Biochemist: The target is a bacterial four-helix bundle protein, and the binder is a nanobody.

Target sequence: MELRGYKDLIVWQKSMDLVKFVYKITDQLPKQEQFVLTSQMLRAAISIPSNIAEGWSRNRKLEFIRFFEMAYASSSELETQLLICKDRYTKIDYNQALNLIVEIQKMLSKMIQNQKLNSNY

Starting nanobody: QVQLQESGGGLVQAGGSLRLSCAASAALDDLVLIGWYRQAPGKERAAAAAAFFFGGTYAADSVKGRFTISRDNAKNTVYLQMNSLKPEDTAVYYCAAIIFDGPREYYWGQGTQVTVSS

Where does it sit?

Structural biologist: Across the target's N-terminus, the stretch from W56 to F64, and the C-terminal helix around M111. Numbering runs sequentially along each chain, without an antibody scheme. All structures and outcomes here are computed, and none has been checked by experiment.

Biochemist: Start with F53Q and F54R in CDR2. The nanobody's F53 rests against target K61, F64 and Q115, and F54 against L9, W56 and M111.

Structural biologist: The pair is predicted to be harmful, and no reliable pose emerges. Polar side chains probably suit this largely hydrophobic patch poorly, though either mutation could be responsible.

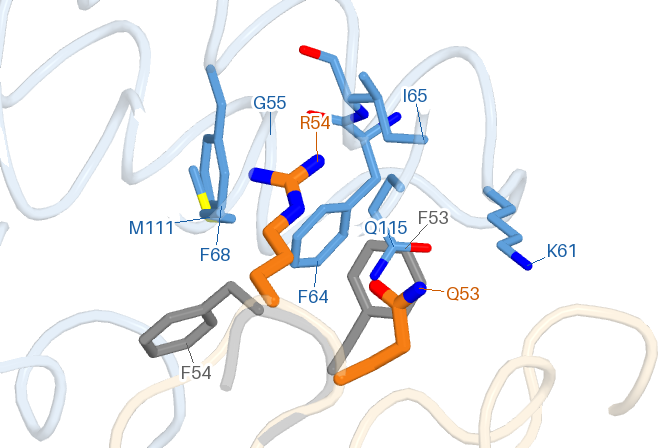
F53Q and F54R near target K61, F64 and M111, with old side chains gray, new ones orange and target residues blue. Only one of the repeated predictions is pictured each time, with dashes for its possible hydrogen bonds; the text goes by what most predictions agree on, which may be fewer bonds.

Biochemist: What about D29L and L33G in CDR1? D29 hydrogen-bonds with target K61 and N118, while L33 leans on W56.

Structural biologist: They are expected to hurt, leaving the binding mode uncertain. Leucine has no side-chain hydrogen bonds to offer and glycine nothing to pack with, so both may cost something.

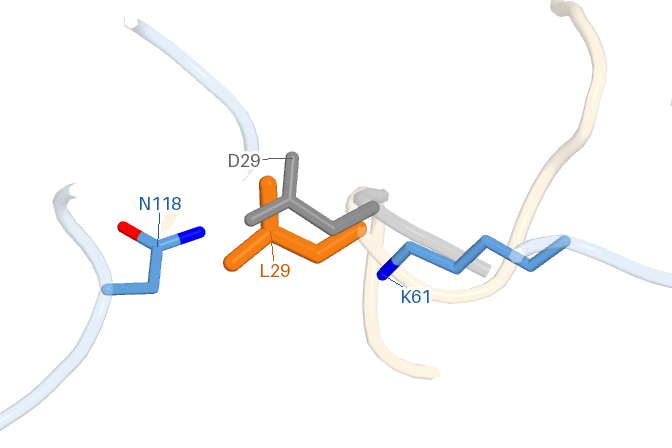
D29L beside target K61 and N118.

Biochemist: Next, F54L with D101N. F54 lies on the target's L9, W56 and M111, and D101, in CDR3, bonds backbone to backbone with its N59.

Structural biologist: That is predicted to be harmless, but no gain, so the parent sequence stays. L54 meets target F64, F68 and M111, and N101 keeps the backbone link. Apparently one hydrophobic contact can substitute for another.

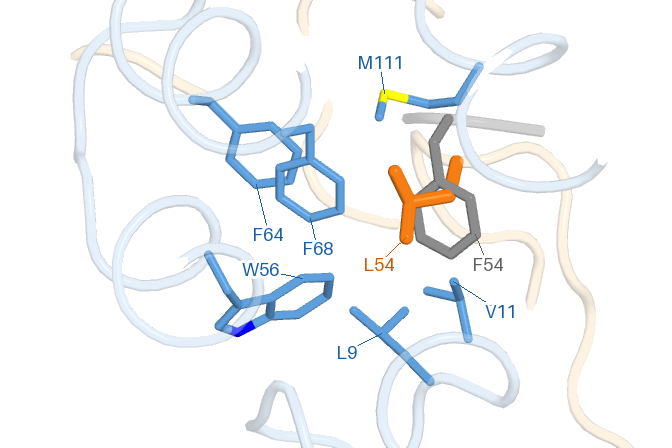
F54L among target L9, W56, F64 and M111.

Biochemist: And D29W with V32Y? D29 has its bonds to target K61 and N118, and V32 touches W56.

Structural biologist: This design is computed to be unfavorable, with no trustworthy placement. Two large rings in CDR1 may crowd the interface.

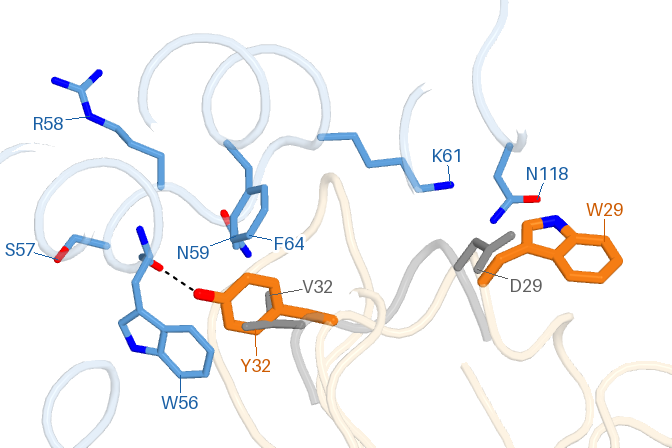
D29W and V32Y near target W56, K61 and N118.

Biochemist: In CDR3, D101S and R104S? D101 pairs with the backbone of target N59, and R104 hydrogen-bonds to that of W56 and R58.

Structural biologist: Together they are expected to hurt, and the complex cannot be modelled with confidence. Serine is probably too short to reach the backbone as arginine does, but the mutations aren't separated.

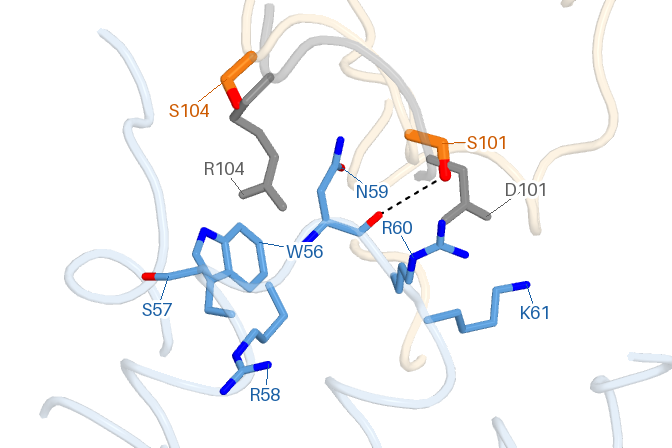
D101S and R104S along the target stretch from W56 to K61.

Biochemist: Suppose F54D alone replaces the ring lying against target L9, W56 and M111.

Structural biologist: It is predicted to be harmless, with no real advantage, and isn't kept. D54 hydrogen-bonds to the backbone of target I10 and still touches M111. That bond may repay the lost aromatic packing.

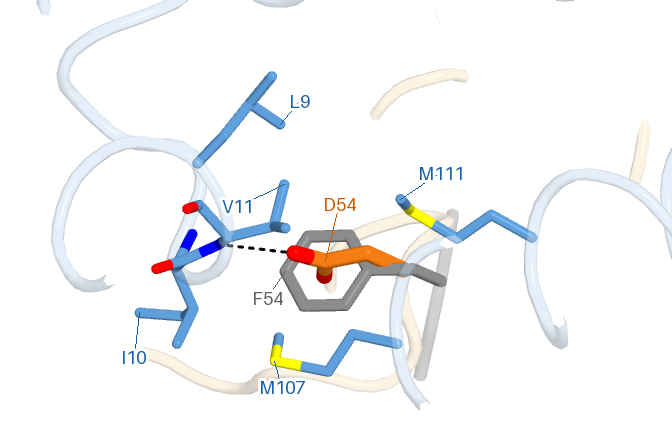
F54D near target L9, I10, V11 and M111.

Biochemist: Now F54D with Y58P, also in CDR2. F54 has the same neighbors, and Y58 sits against target L3.

Structural biologist: The combination is computed to be strongly favorable and becomes the parent sequence. D54 bonds to the backbone of target I10 and V11, P58 touches M1, and the framework's Y37 and A47 gain packing with L3 and M1. Since F54D alone was neutral, proline makes the difference in this background, perhaps by letting the target's N-terminus settle against the framework.

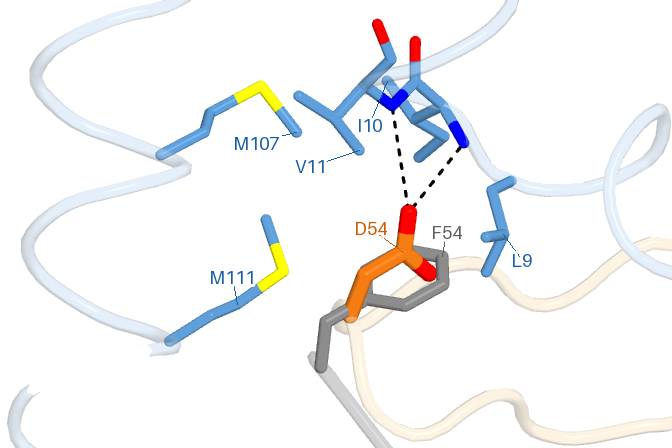
F54D beside target L9, I10, V11 and M111.

Biochemist: From there, D54M and F100W? D54 holds the backbone of target I10 and V11, and F100, in CDR3, contacts K61, F64 and Q115.

Structural biologist: Those mutations are predicted to be harmful. W100 adds a hydrogen bond to target Q115, but M54 loses the backbone bonds, the pose moves, and the nanobody's D30 gives up a salt bridge to target K61. The new bond seems poor compensation.

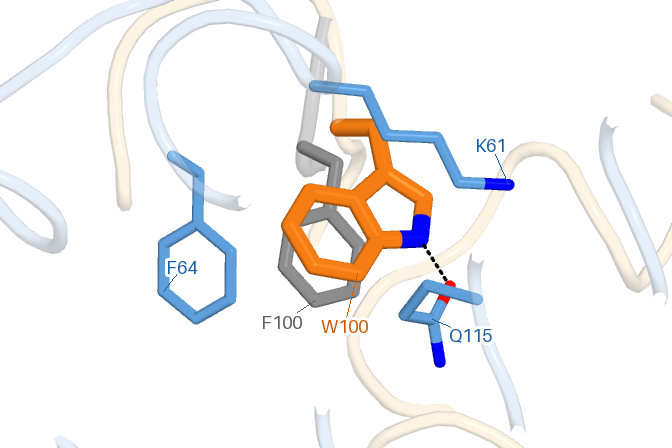
F100W with target K61, F64 and Q115.

Biochemist: How does R104Y fare? The arginine bonds to the backbone of target W56 and R58 and lies against W56 and F64.

Structural biologist: It is expected to hurt badly. Y104 still bonds to W56 but loses R58 and F64, and the nanobody's G102 loses its backbone pairing with target N59. A long, positive hydrogen-bond donor likely fits these carbonyls better than a rigid ring.

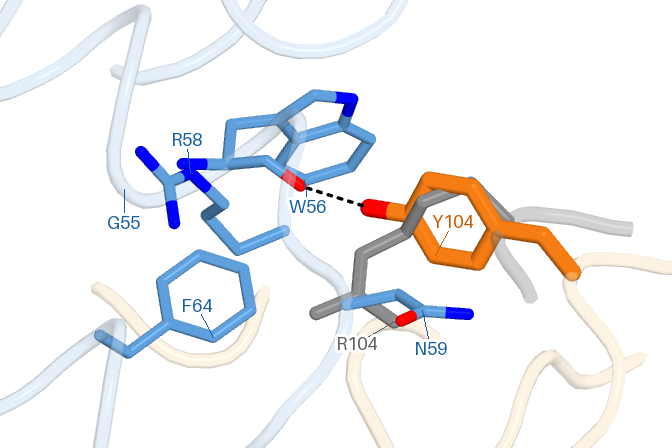
R104Y near target W56, R58, N59 and F64.

Biochemist: Then D54Y, replacing the aspartate bonded to the backbone of target I10 and V11?

Structural biologist: That is computed to be very unfavorable. Y54 only grazes the target around I10 and M111, and the nanobody's A47 loses its bond to target M1. Phenylalanine was acceptable before Y58P, so the present arrangement may depend more on the aspartate's bonds.

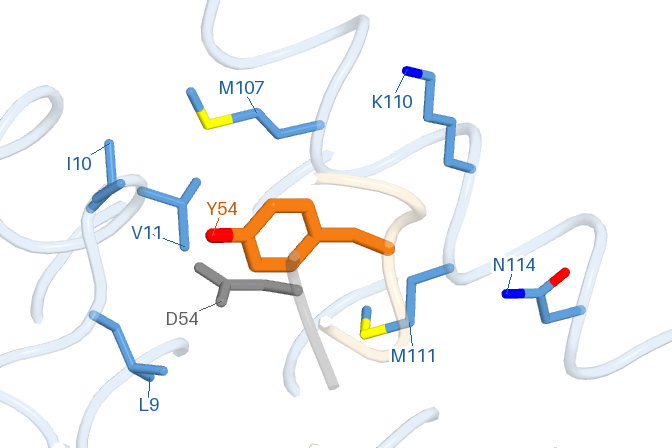
D54Y near target I10, V11, M107 and M111.

Biochemist: Consider D29E and F53P. D29 bonds to target N118, and F53 now nestles among L9, F64, F68 and M111.

Structural biologist: The pair is predicted to be severely harmful, without a dependable pose. I suspect proline, which removes a central ring and constrains the loop, although D29E may contribute.

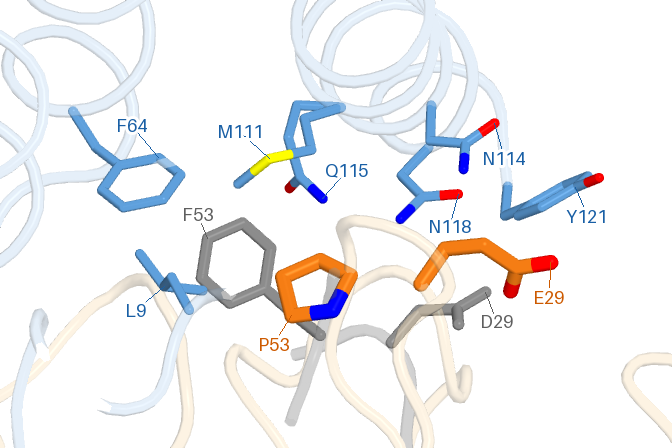
D29E and F53P near target L9, F64, M111 and N118.

Biochemist: What of D30N and F52W? D30 forms the salt bridge to target K61, and F52 contacts L3, D8, L9 and W56.

Structural biologist: They are expected to hurt considerably. N30 keeps only a hydrogen bond to K61. W52 has the same partners, yet the framework loses contacts with target M1 and L3. Lost charge, added bulk or both could explain it.

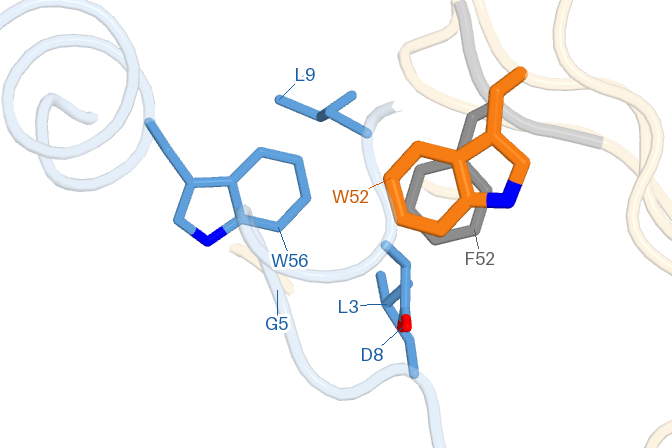
F52W among target L3, D8, L9 and W56.

Biochemist: And G56L with R104Y? The nanobody's G56 just brushes target I10, while R104 holds the backbone of target W56 and R58.

Structural biologist: This design is computed to be highly unfavorable, and its placement is unresolved. R104Y was already damaging alone, so we learn little about G56L.

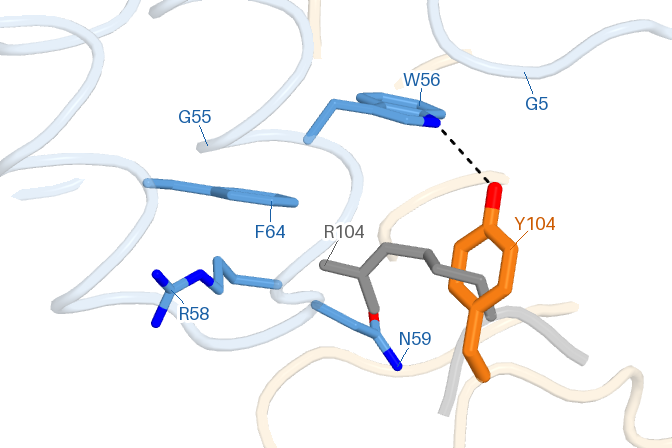
R104Y with target W56, R58 and N59.

Biochemist: Take F100I with D101E. F100 touches target K61, F64 and Q115, and D101 rests on K61 and bonds to its backbone.

Structural biologist: These are predicted to be helpful, and both enter the parent sequence. I100 retains K61 and F64, E101 adds a salt bridge to target R60, and the nanobody's V32 now reaches target F64. Either the bridge or a closer fit around the smaller isoleucine could be the reason.

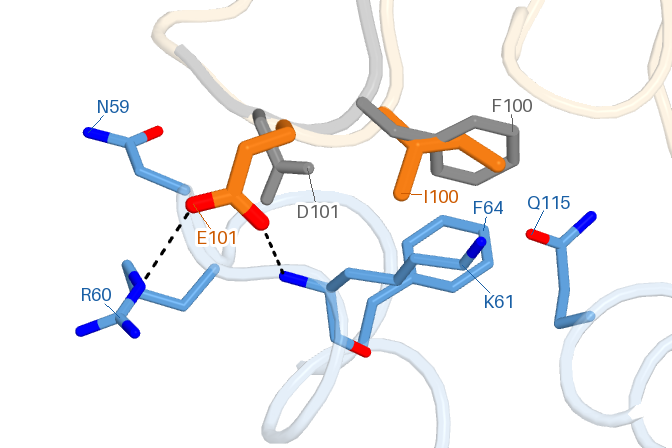
F100I and D101E near target R60, K61 and F64.

Biochemist: Next come D30Y and A50G. D30 pairs with target K61, and A50, in CDR2, lightly touches M1 and L3.

Structural biologist: Together they are expected to hurt a great deal. Y30 contacts target Y121 instead of K61, and G50 hardly meets L3. The broken salt bridge is a plausible cause, though glycine might also loosen the strand.

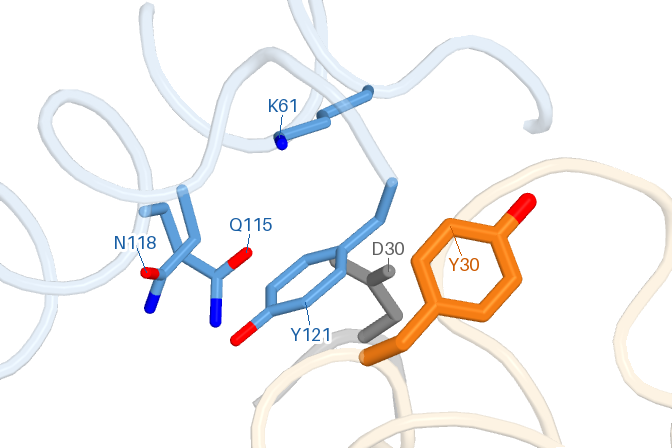
D30Y near target K61, N118 and Y121.

Biochemist: What if E101D reverts the glutamate that bridges to target R60?

Structural biologist: The reversion is predicted to be harmless, and with nothing gained, E101 stays. D101 loses the bridge but keeps the bond to the backbone of target K61. So the bridge looks dispensable, which points to F100I as the main source of the earlier gain.

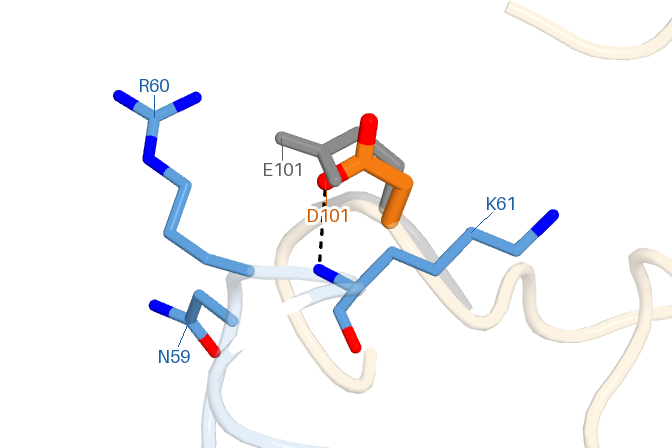
E101D beside target N59, R60 and K61.

Biochemist: How about V32K, where the valine sits against target W56 and F64?

Structural biologist: Lysine is computed to be favorable and joins the parent sequence. K32 keeps both contacts and takes over R104's hydrogen bonds to the backbone of target W56 and R58. The nanobody's L33 also gains packing with target L3 and W56. Lysine probably suits because its carbon chain lies along the rings while its amine reaches the carbonyls.

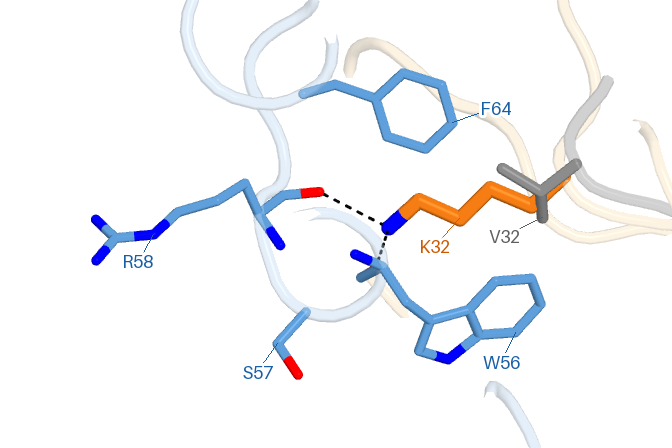
V32K with target W56, S57, R58 and F64.

Biochemist: And L33V, shortening the leucine between target L3 and W56?

Structural biologist: It is predicted to be very harmful. V33 keeps W56 but misses L3, and the framework's A47 and A60 lose target M1. Leucine's reach seems to help hold the target's N-terminus in place.

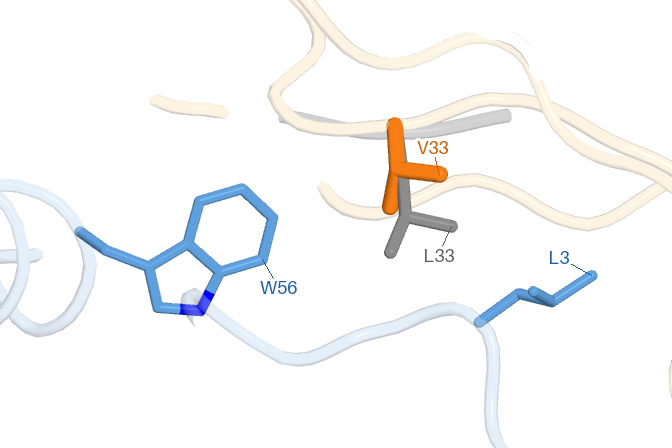
L33V beside target L3 and W56.

Biochemist: Which design comes out best overall?

Structural biologist: The one carrying V32K, F54D, Y58P, F100I and D101E. It is computed to be far more favorable than the start, with a confidently modelled interface.

Its sequence is: QVQLQESGGGLVQAGGSLRLSCAASAALDDLKLIGWYRQAPGKERAAAAAAFFDGGTPAADSVKGRFTISRDNAKNTVYLQMNSLKPEDTAVYYCAAIIIEGPREYYWGQGTQVTVSS

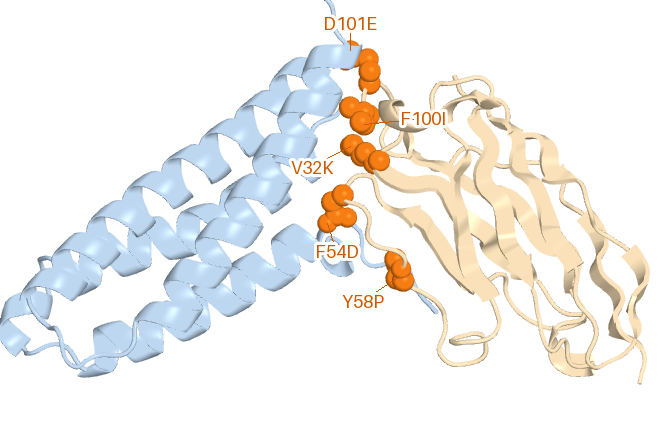
The final complex, with the target pale blue, the nanobody pale orange and side chains that differ from the start as orange spheres.

Biochemist: So what does this target want from a binder?

Structural biologist: The predictions favor a hydrophobic center with polar anchors around it. The nanobody's F52 and F53 cover target L9 and W56, with F53 extending to F64, F68 and M111, and a compact I100 meets K61 and F64. L33, Y37 and A47 hold the target's N-terminus, and proline at nanobody position 58 is favored alongside D54.

For anchors, they favor aspartate at 54 for the backbone of target I10 and V11, and an acid at 30 for target K61, though D30 was only changed in pairs. Long, positive side chains at 32 and 104 suit the target backbone from W56 to R58, and either acid serves at 101.

The clearest things to avoid are tyrosine at nanobody positions 54 or 104 and valine at 33. With less certainty, since those mutations came in pairs, the predictions also disfavor losing the ring at 53 or adding bulk at 32, 52 or 100.